Editing a minibinder against a ferritin-like diiron protein

The target is a ferritin-like diiron domain-containing protein from Nitrososphaeraceae: MGKTEKKILGKNAQVIIETLKKAYSDEMRIFHYFWYVGINMEGIGLVTYAQALKTQATGELMHAELLANRISELGGKAPSNPSEWERLSTIGPLDPVKHLTLRSALERATKFEGKAVENYNALAKKALELGDYVTYNLATTILADEVKDEQHTEDILMSLEVR

The starting design is an 89-residue minibinder: SKSMEEYLDDLEDIIRRLAAGKISSKRALYEIDQVAGKLKYFLIDNLGVPYRRGWYIFNRILDFFLDFDNGKISADEAIRKIRDLVRNR

Folding the sequences together gives this model.
Amino acid sequence: MGKTEKKILGKNAQVIIETLKKAYSDEMRIFHYFWYVGINMEGIGLVTYAQALKTQATGELMHAELLANRISELGGKAPSNPSEWERLSTIGPLDPVKHLTLRSALERATKFEGKAVENYNALAKKALELGDYVTYNLATTILADEVKDEQHTEDILMSLEVR
Amino acid sequence: SKSMEEYLDDLEDIIRRLAAGKISSKRALYEIDQVAGKLKYFLIDNLGVPYRRGWYIFNRILDFFLDFDNGKISADEAIRKIRDLVRNR
């Protein structure tokens, strides 16, 4: 962390780091979940749904990278251990794959997106309160993506309702 | 660049090849998914169909194909339903 930013943020940097670690851990778990669900949909011939889920997974990985970079700028280190991702995460246990259907996957995705919208809105609010405008800007950028992703995932899920 | 009617012709060809025993159900599903998926984005991106409506049309095309493959409707009926759906989008 640069000397001027250290002076401005002081002890607030560590508060922000801990919040970013939770967001990073969520993103890594969500990335893996959507990627794995996409592989399963592709394997049963639902390639168009698979592509939509893999595209979302790639977006979550991009968010994780941005969060890790910000943690590093603040003088922290992103959690490198998958067991720490599970411990730090704000989302609950992931269901076993053997009962995964397209509908249940999309329902789970919608819940993840909703939780992400709540969390990034709260992160933006906290960062603004603590005077971290760089994290504020990052949080609002990711929030916009998550709002769009929630709507798109809901639209795909609702497209199944006629059945 | 492919037109809406060319997508519809491709979907018909897949259904008729399955009906004639020239491809497997698994292969036909894969091909239907690919063509219908591209048609979905053509409708959204080029014809201004709303995102949710495009996904609905895609899902319905798969449903009509599966109804045919499961013996619930004929190949001719599935093709007619698909064409009507897309033309009345």

The site brings together two stretches of the target. One runs from the loop residues Ile44 and Gly45 into a helix carrying Leu46, Val47, Thr48, Tyr49 and Ala52. The other is a helical stretch from His152 to Val162, followed by Arg163. The binder's second helix meets the first stretch with Tyr30 and Asp33, while its third helix spans both with Tyr51, Arg52, Trp55, Tyr56, Phe58, Asn59 and Asp63. All structures and outcomes here are a model's predictions, plausible but untested by experiment.

1. Does K40M improve predicted binding to the target? Yes, by a wide margin over the start. Position 40 lies in the binder's second helix, and both lysine and methionine only graze the target's Thr48. The gains appear nearby: the binder's Asp33 now meets the target's Gly45 and hydrogen bonds to the backbone of Leu46, and the binder's Gln34 settles against Val47. Removing the lysine's charge may help this helix seat itself. The K40M design becomes the current lead.

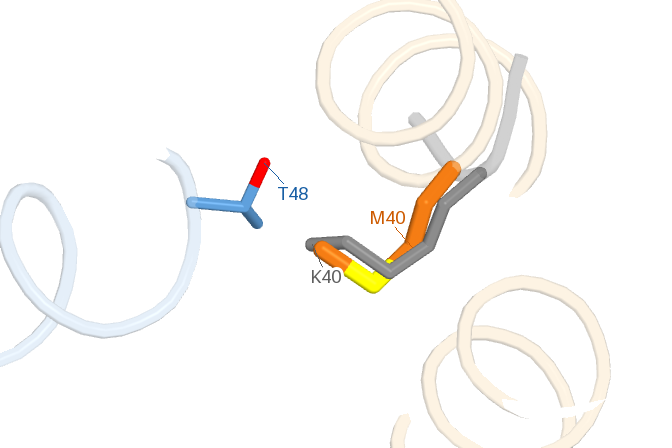
K40M beside the target's Thr48, with the old side chain in gray, the new one in orange and the target in blue. These views use one predicted model apiece and draw its polar contacts as dashes; the discussion ignores those that don't recur across predictions.

2. Is there any predicted binding benefit from D33Q with Y51K? None, as the pair is a serious liability. In the current lead, Asp33 hydrogen bonds to the target's backbone at Leu46, Val47 and Thr48, and to the Thr48 side chain. The binder's Tyr51 rests against the target's His152 and Ile156. With a longer, neutral glutamine and a flexible, charged lysine in their places, the model cannot place the binder reliably. This design alone cannot divide the blame.

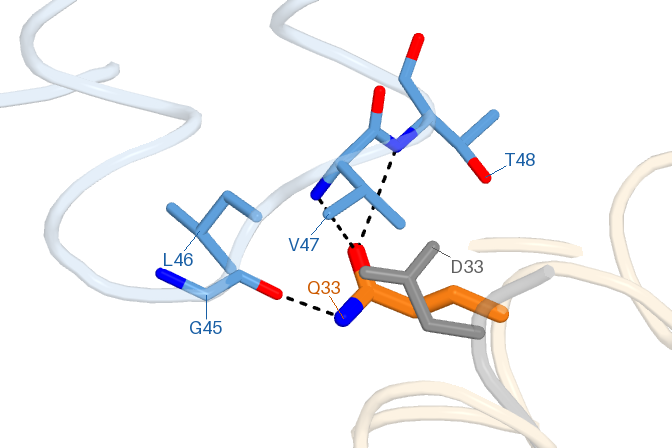
D33Q with the target's Gly45, Leu46, Val47 and Thr48.

3. Do G37P and N59H reduce the binder's affinity for the target? Yes, predicted affinity falls sharply. Gly37, in the binder's second helix, lightly brushes the target's Thr48, while Asn59, in the third, hydrogen bonds to the target's Tyr49 and Ser159. The variant has no dependable bound structure. Proline tends to disrupt helices, and histidine may not reproduce asparagine's bonding geometry, so either edit could be responsible.

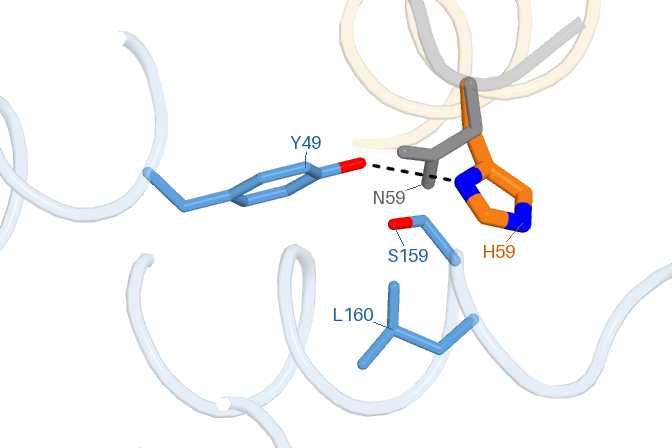
N59H among the target's Tyr49, Ser159 and Leu160.

4. How does R52L affect the computed favourability of binding? It is essentially unaffected. Arg52, in the binder's third helix, lies against the target's Asp155 and Met158 and forms a salt bridge with the aspartate. Leucine gives up the bridge but keeps both neighbours and adds Ser159. Elsewhere, the binder's Gln34 and Leu62 lose touch with the target's Val47 and Ile44, respectively. The bridge seems dispensable, or else the new packing offsets its loss. The current lead keeps Arg52.

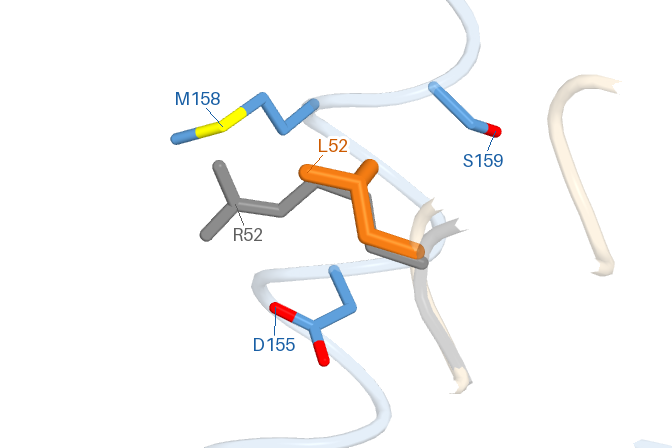
R52L next to the target's Asp155, Met158 and Ser159.

5. Would swapping the current lead for a design with G37W and W55F improve our hit? No, it is a large predicted setback. The binder's Trp55 bridges both stretches of the site, touching Thr48, Tyr49, Ala52 and Ile156. Phenylalanine offers a smaller ring there, while tryptophan at binder position 37 adds great bulk close to the target's Thr48. No convincing complex emerges. Lost packing and crowding are both plausible causes, and this design does not separate them.

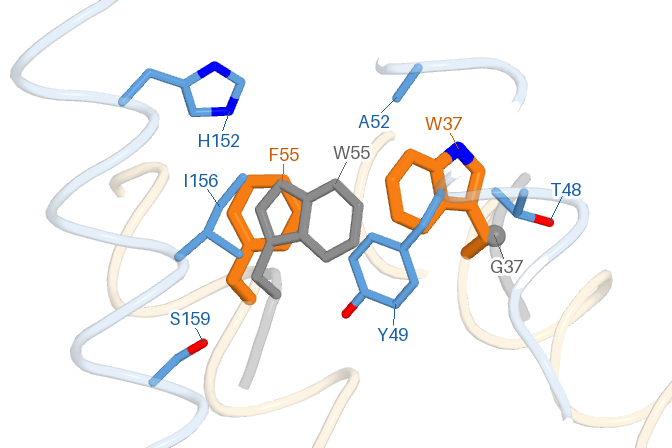
W55F and G37W with the target's Thr48, Tyr49, Ala52, His152, Ile156 and Ser159.

6. Do F58Y and L66E improve modelled binding? No, together they are roughly neutral. Both sit in the binder's third helix. Tyrosine keeps the contacts that Phe58 makes with the target's Thr48 and Tyr49, as suits a similar aromatic ring. Glutamate gives up Leu66's hydrophobic contact with the target's Ile44, and the binder's Asp33 loses its Gly45 contact and its bonds to the Leu46 and Thr48 backbone. The contacts do not explain why these losses cost so little. Neither edit is kept.

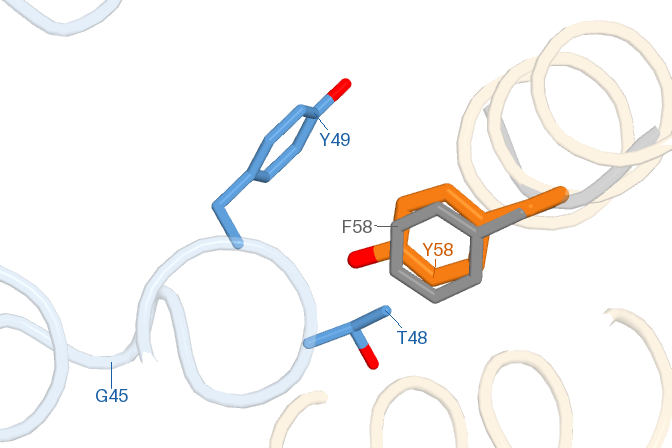
F58Y beside the target's Gly45, Thr48 and Tyr49.

7. Is any binding benefit expected from F58D? None, it is a major predicted liability. The edit replaces the binder's ring against the target's Thr48 and Tyr49 with a short, charged side chain, and the binder's placement becomes uncertain. Since tyrosine is tolerated here, the likely problem is the missing ring, perhaps compounded by the cost of pulling a carboxylate out of water.

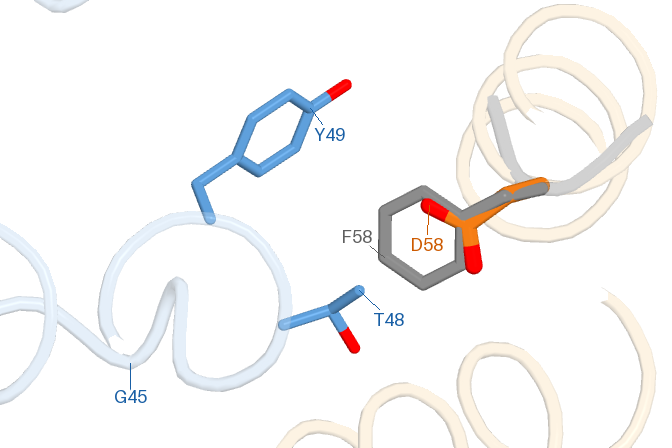
F58D with the target's Gly45, Thr48 and Tyr49.

8. Do Y51K and F58S lower the binder's predicted affinity? Yes, it drops steeply. The third helix loses the ring that lies against the target's His152 and Ile156, and also the ring against Thr48 and Tyr49. The model no longer settles on a trustworthy arrangement. The F58D result makes the small, polar serine a reasonable suspect, but Y51K has not been tried alone and may contribute.

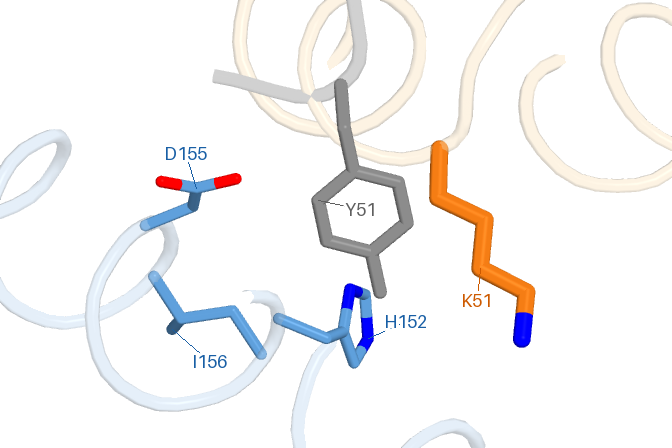
Y51K near the target's His152, Asp155 and Ile156.

9. What does L62V do to the computed favourability of binding? It leaves it about level. Leu62, in the binder's third helix, touches the target's Ile44, whereas the shorter valine meets Leu46. The binder's Asp33 and Phe58 also come to rest against Leu46. In exchange, Asp33 loses its Gly45 contact and its bond to the Leu46 backbone, and the binder's Gln34 leaves Val47. This looks like an even trade within a hydrophobic patch, and Leu62 stays.

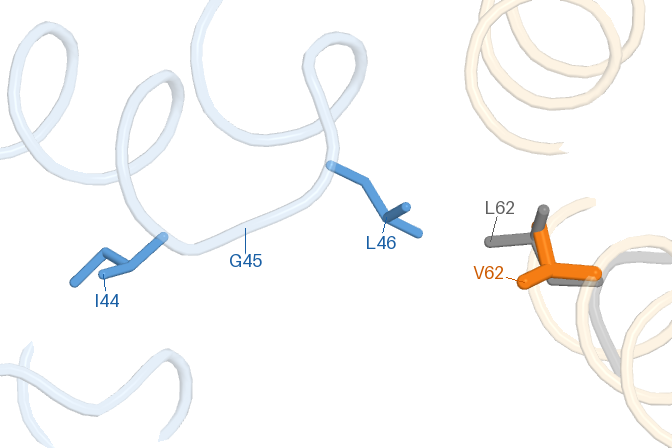
L62V alongside the target's Ile44, Gly45 and Leu46.

10. Would trading the current lead for the Y51F design improve our hit? No, the model calls it a lateral move. Phenylalanine keeps the tyrosine's contacts with the target's His152 and Ile156 and adds Asp155, while the binder's Leu62 parts from the target's Ile44. The edit removes only a hydroxyl, so that group appears to contribute little. The current lead retains Tyr51.

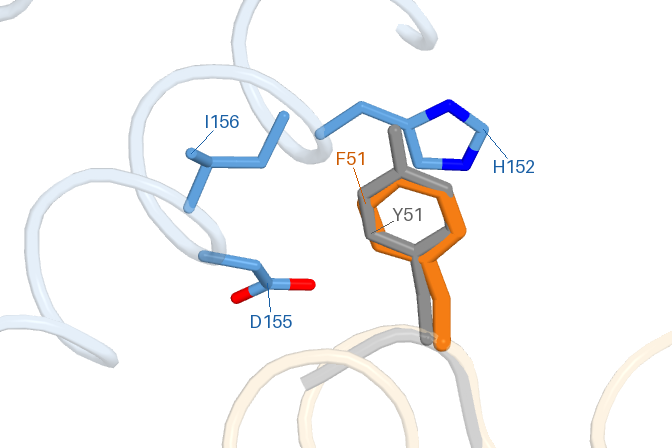
Y51F with the target's His152, Asp155 and Ile156.

11. Does Q34V improve predicted binding to the target? Yes, it does. Position 34, in the binder's second helix, lies against the target's Val47 both before and after, so no new partner explains the gain. A reasonable inference is that compact, nonpolar valine suits this hydrophobic neighbour better than flexible, polar glutamine. Q34V joins K40M in the current lead.

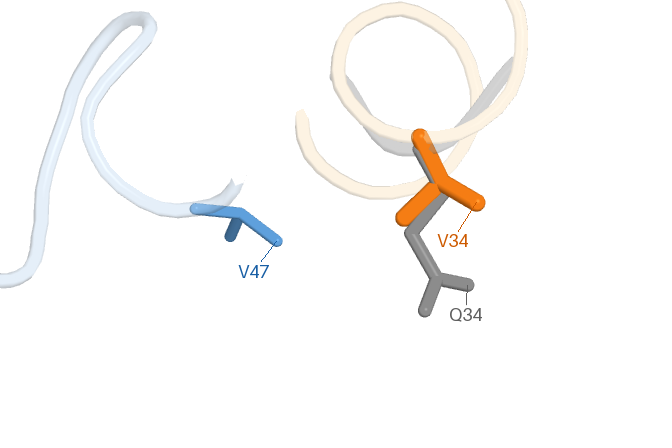
Q34V beside the target's Val47.

12. Does any predicted binding benefit come from D33F? None, it is a heavy liability. The binder's Asp33 sits where the target's helix begins, at Leu46, Val47 and Thr48. The first turn of a helix exposes backbone NH groups, which a carboxylate is well suited to cap. Phenylalanine is much bulkier and cannot accept those hydrogen bonds, which probably explains why the model finds no reliable way to dock this variant.

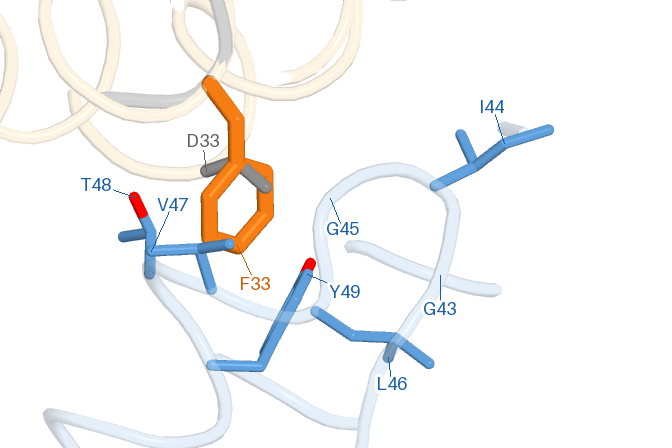
D33F, overlaid on the earlier design's pose, with target residues Gly43 through Tyr49.

13. Does D33M reduce the binder's affinity for the target? Yes, modelled affinity decreases greatly. Methionine is slimmer and more adaptable than phenylalanine, yet the bound arrangement is again in doubt. Glutamine, phenylalanine and methionine all lack aspartate's short reach and negative charge. That points to its hydrogen bonding with the target's Leu46, Val47 and Thr48 as the feature that is hard to replace.

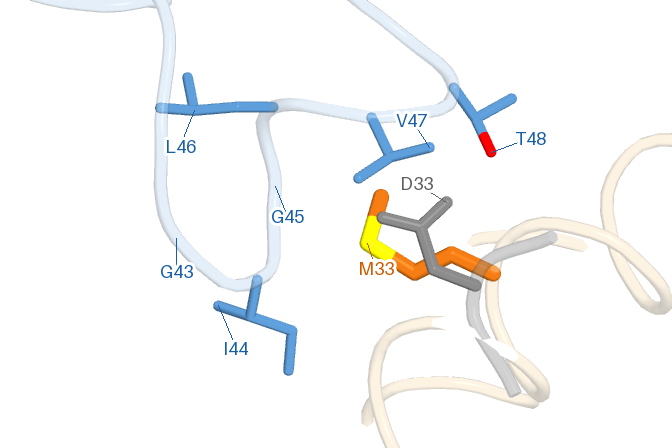
D33M with target residues Gly43 through Thr48.

14. How is the predicted favourability of binding affected by F58N? It goes down a long way. In the current lead, Phe58 presses against the target's Gly45, Thr48 and Tyr49, whereas asparagine only skims the latter two. The binder's Asp33 also loses its Gly45 contact and its hydrogen bonds to the Leu46 backbone and the Thr48 side chain. The ring therefore seems both to supply packing and to help hold Asp33 in position.

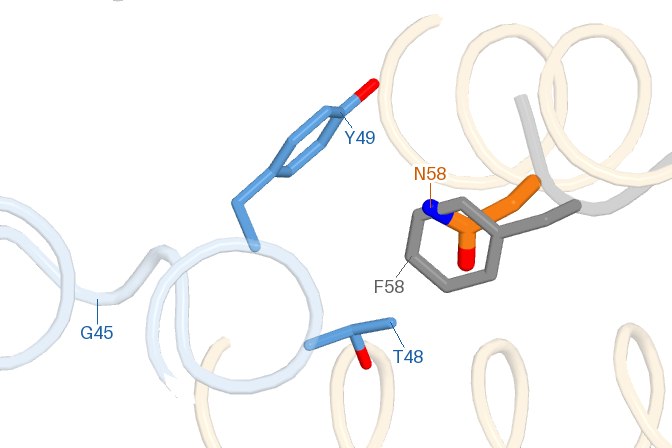
F58N near the target's Gly45, Thr48 and Tyr49.

15. Would replacing the current lead with the M40A design improve our hit? No, it is predicted to be a sideways step. The binder's Met40 makes only glancing contact with the target's Thr48, and alanine has no lasting contact at all. If so small a residue does about as well, the large gain from K40M probably owes more to removing lysine than to adding methionine. Met40 is retained.

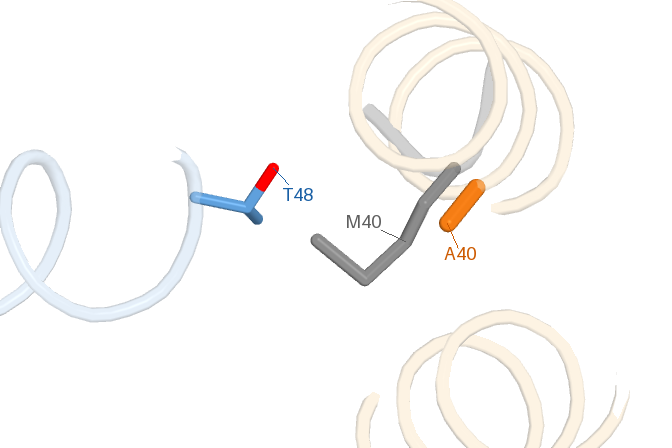
M40A beside the target's Thr48.

16. Do L29A and Y56N improve modelled binding? Yes, as a pair they do. In the binder's second helix, alanine preserves Leu29's contact with the target's Ile44. In the third, Tyr56 leans on the target's Val162, while asparagine only brushes Ser159 and Val162. The binder's Leu62 also gains a contact with the target's Gly45. Smaller side chains may let the helices settle more comfortably, but the contacts offer no clear explanation and neither edit can take sole credit. Both are carried forward.

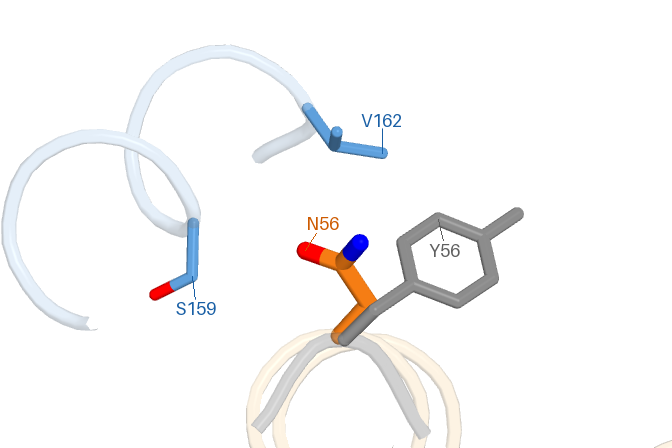
Y56N with the target's Ser159 and Val162.

The best design of the series carries L29A, Q34V, K40M and Y56N, and is predicted to bind far better than the start, with a confidently modelled interface: SKSMEEYLDDLEDIIRRLAAGKISSKRAAYEIDVVAGKLMYFLIDNLGVPYRRGWNIFNRILDFFLDFDNGKISADEAIRKIRDLVRNR

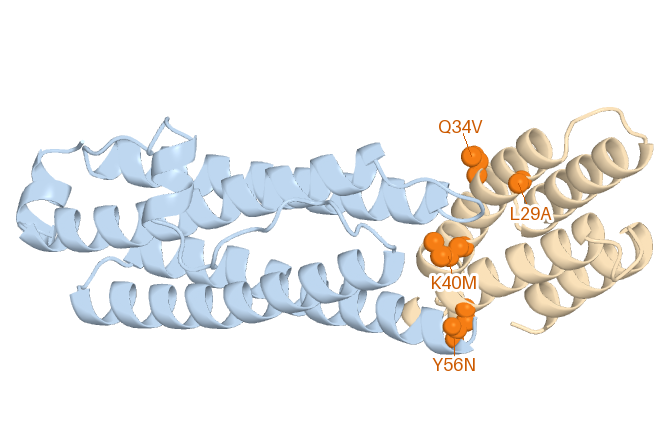
The final complex, with the target in pale blue, the binder in pale orange and the side chains changed by L29A, Q34V, K40M and Y56N as orange spheres.

The predictions favour a binder that caps the target's Leu46 to Thr48 helix turn with an aspartate at position 33, and sets an aromatic ring at position 58 against the target's Thr48 and Tyr49. These have the clearest support from single edits. The best design also keeps Trp55 bridging the site, Asn59 hydrogen bonding to the target's Tyr49, Ser159 and Arg163, and a small Gly37, although these were only changed in pairs. At binder position 51, tyrosine and phenylalanine serve about equally against the target's His152 and Ile156.

Around that core, the model prefers valine to glutamine at binder position 34, facing the target's Val47, and an uncharged residue at 40. Positions 52, 62 and 66 tolerate the edits tried, and smaller residues at 29 and 56 help in combination. The things to avoid are replacing Asp33, putting a small polar or charged residue at 58 and leaving lysine at 40. With less certainty, the same goes for proline or tryptophan at 37 and lysine at 51.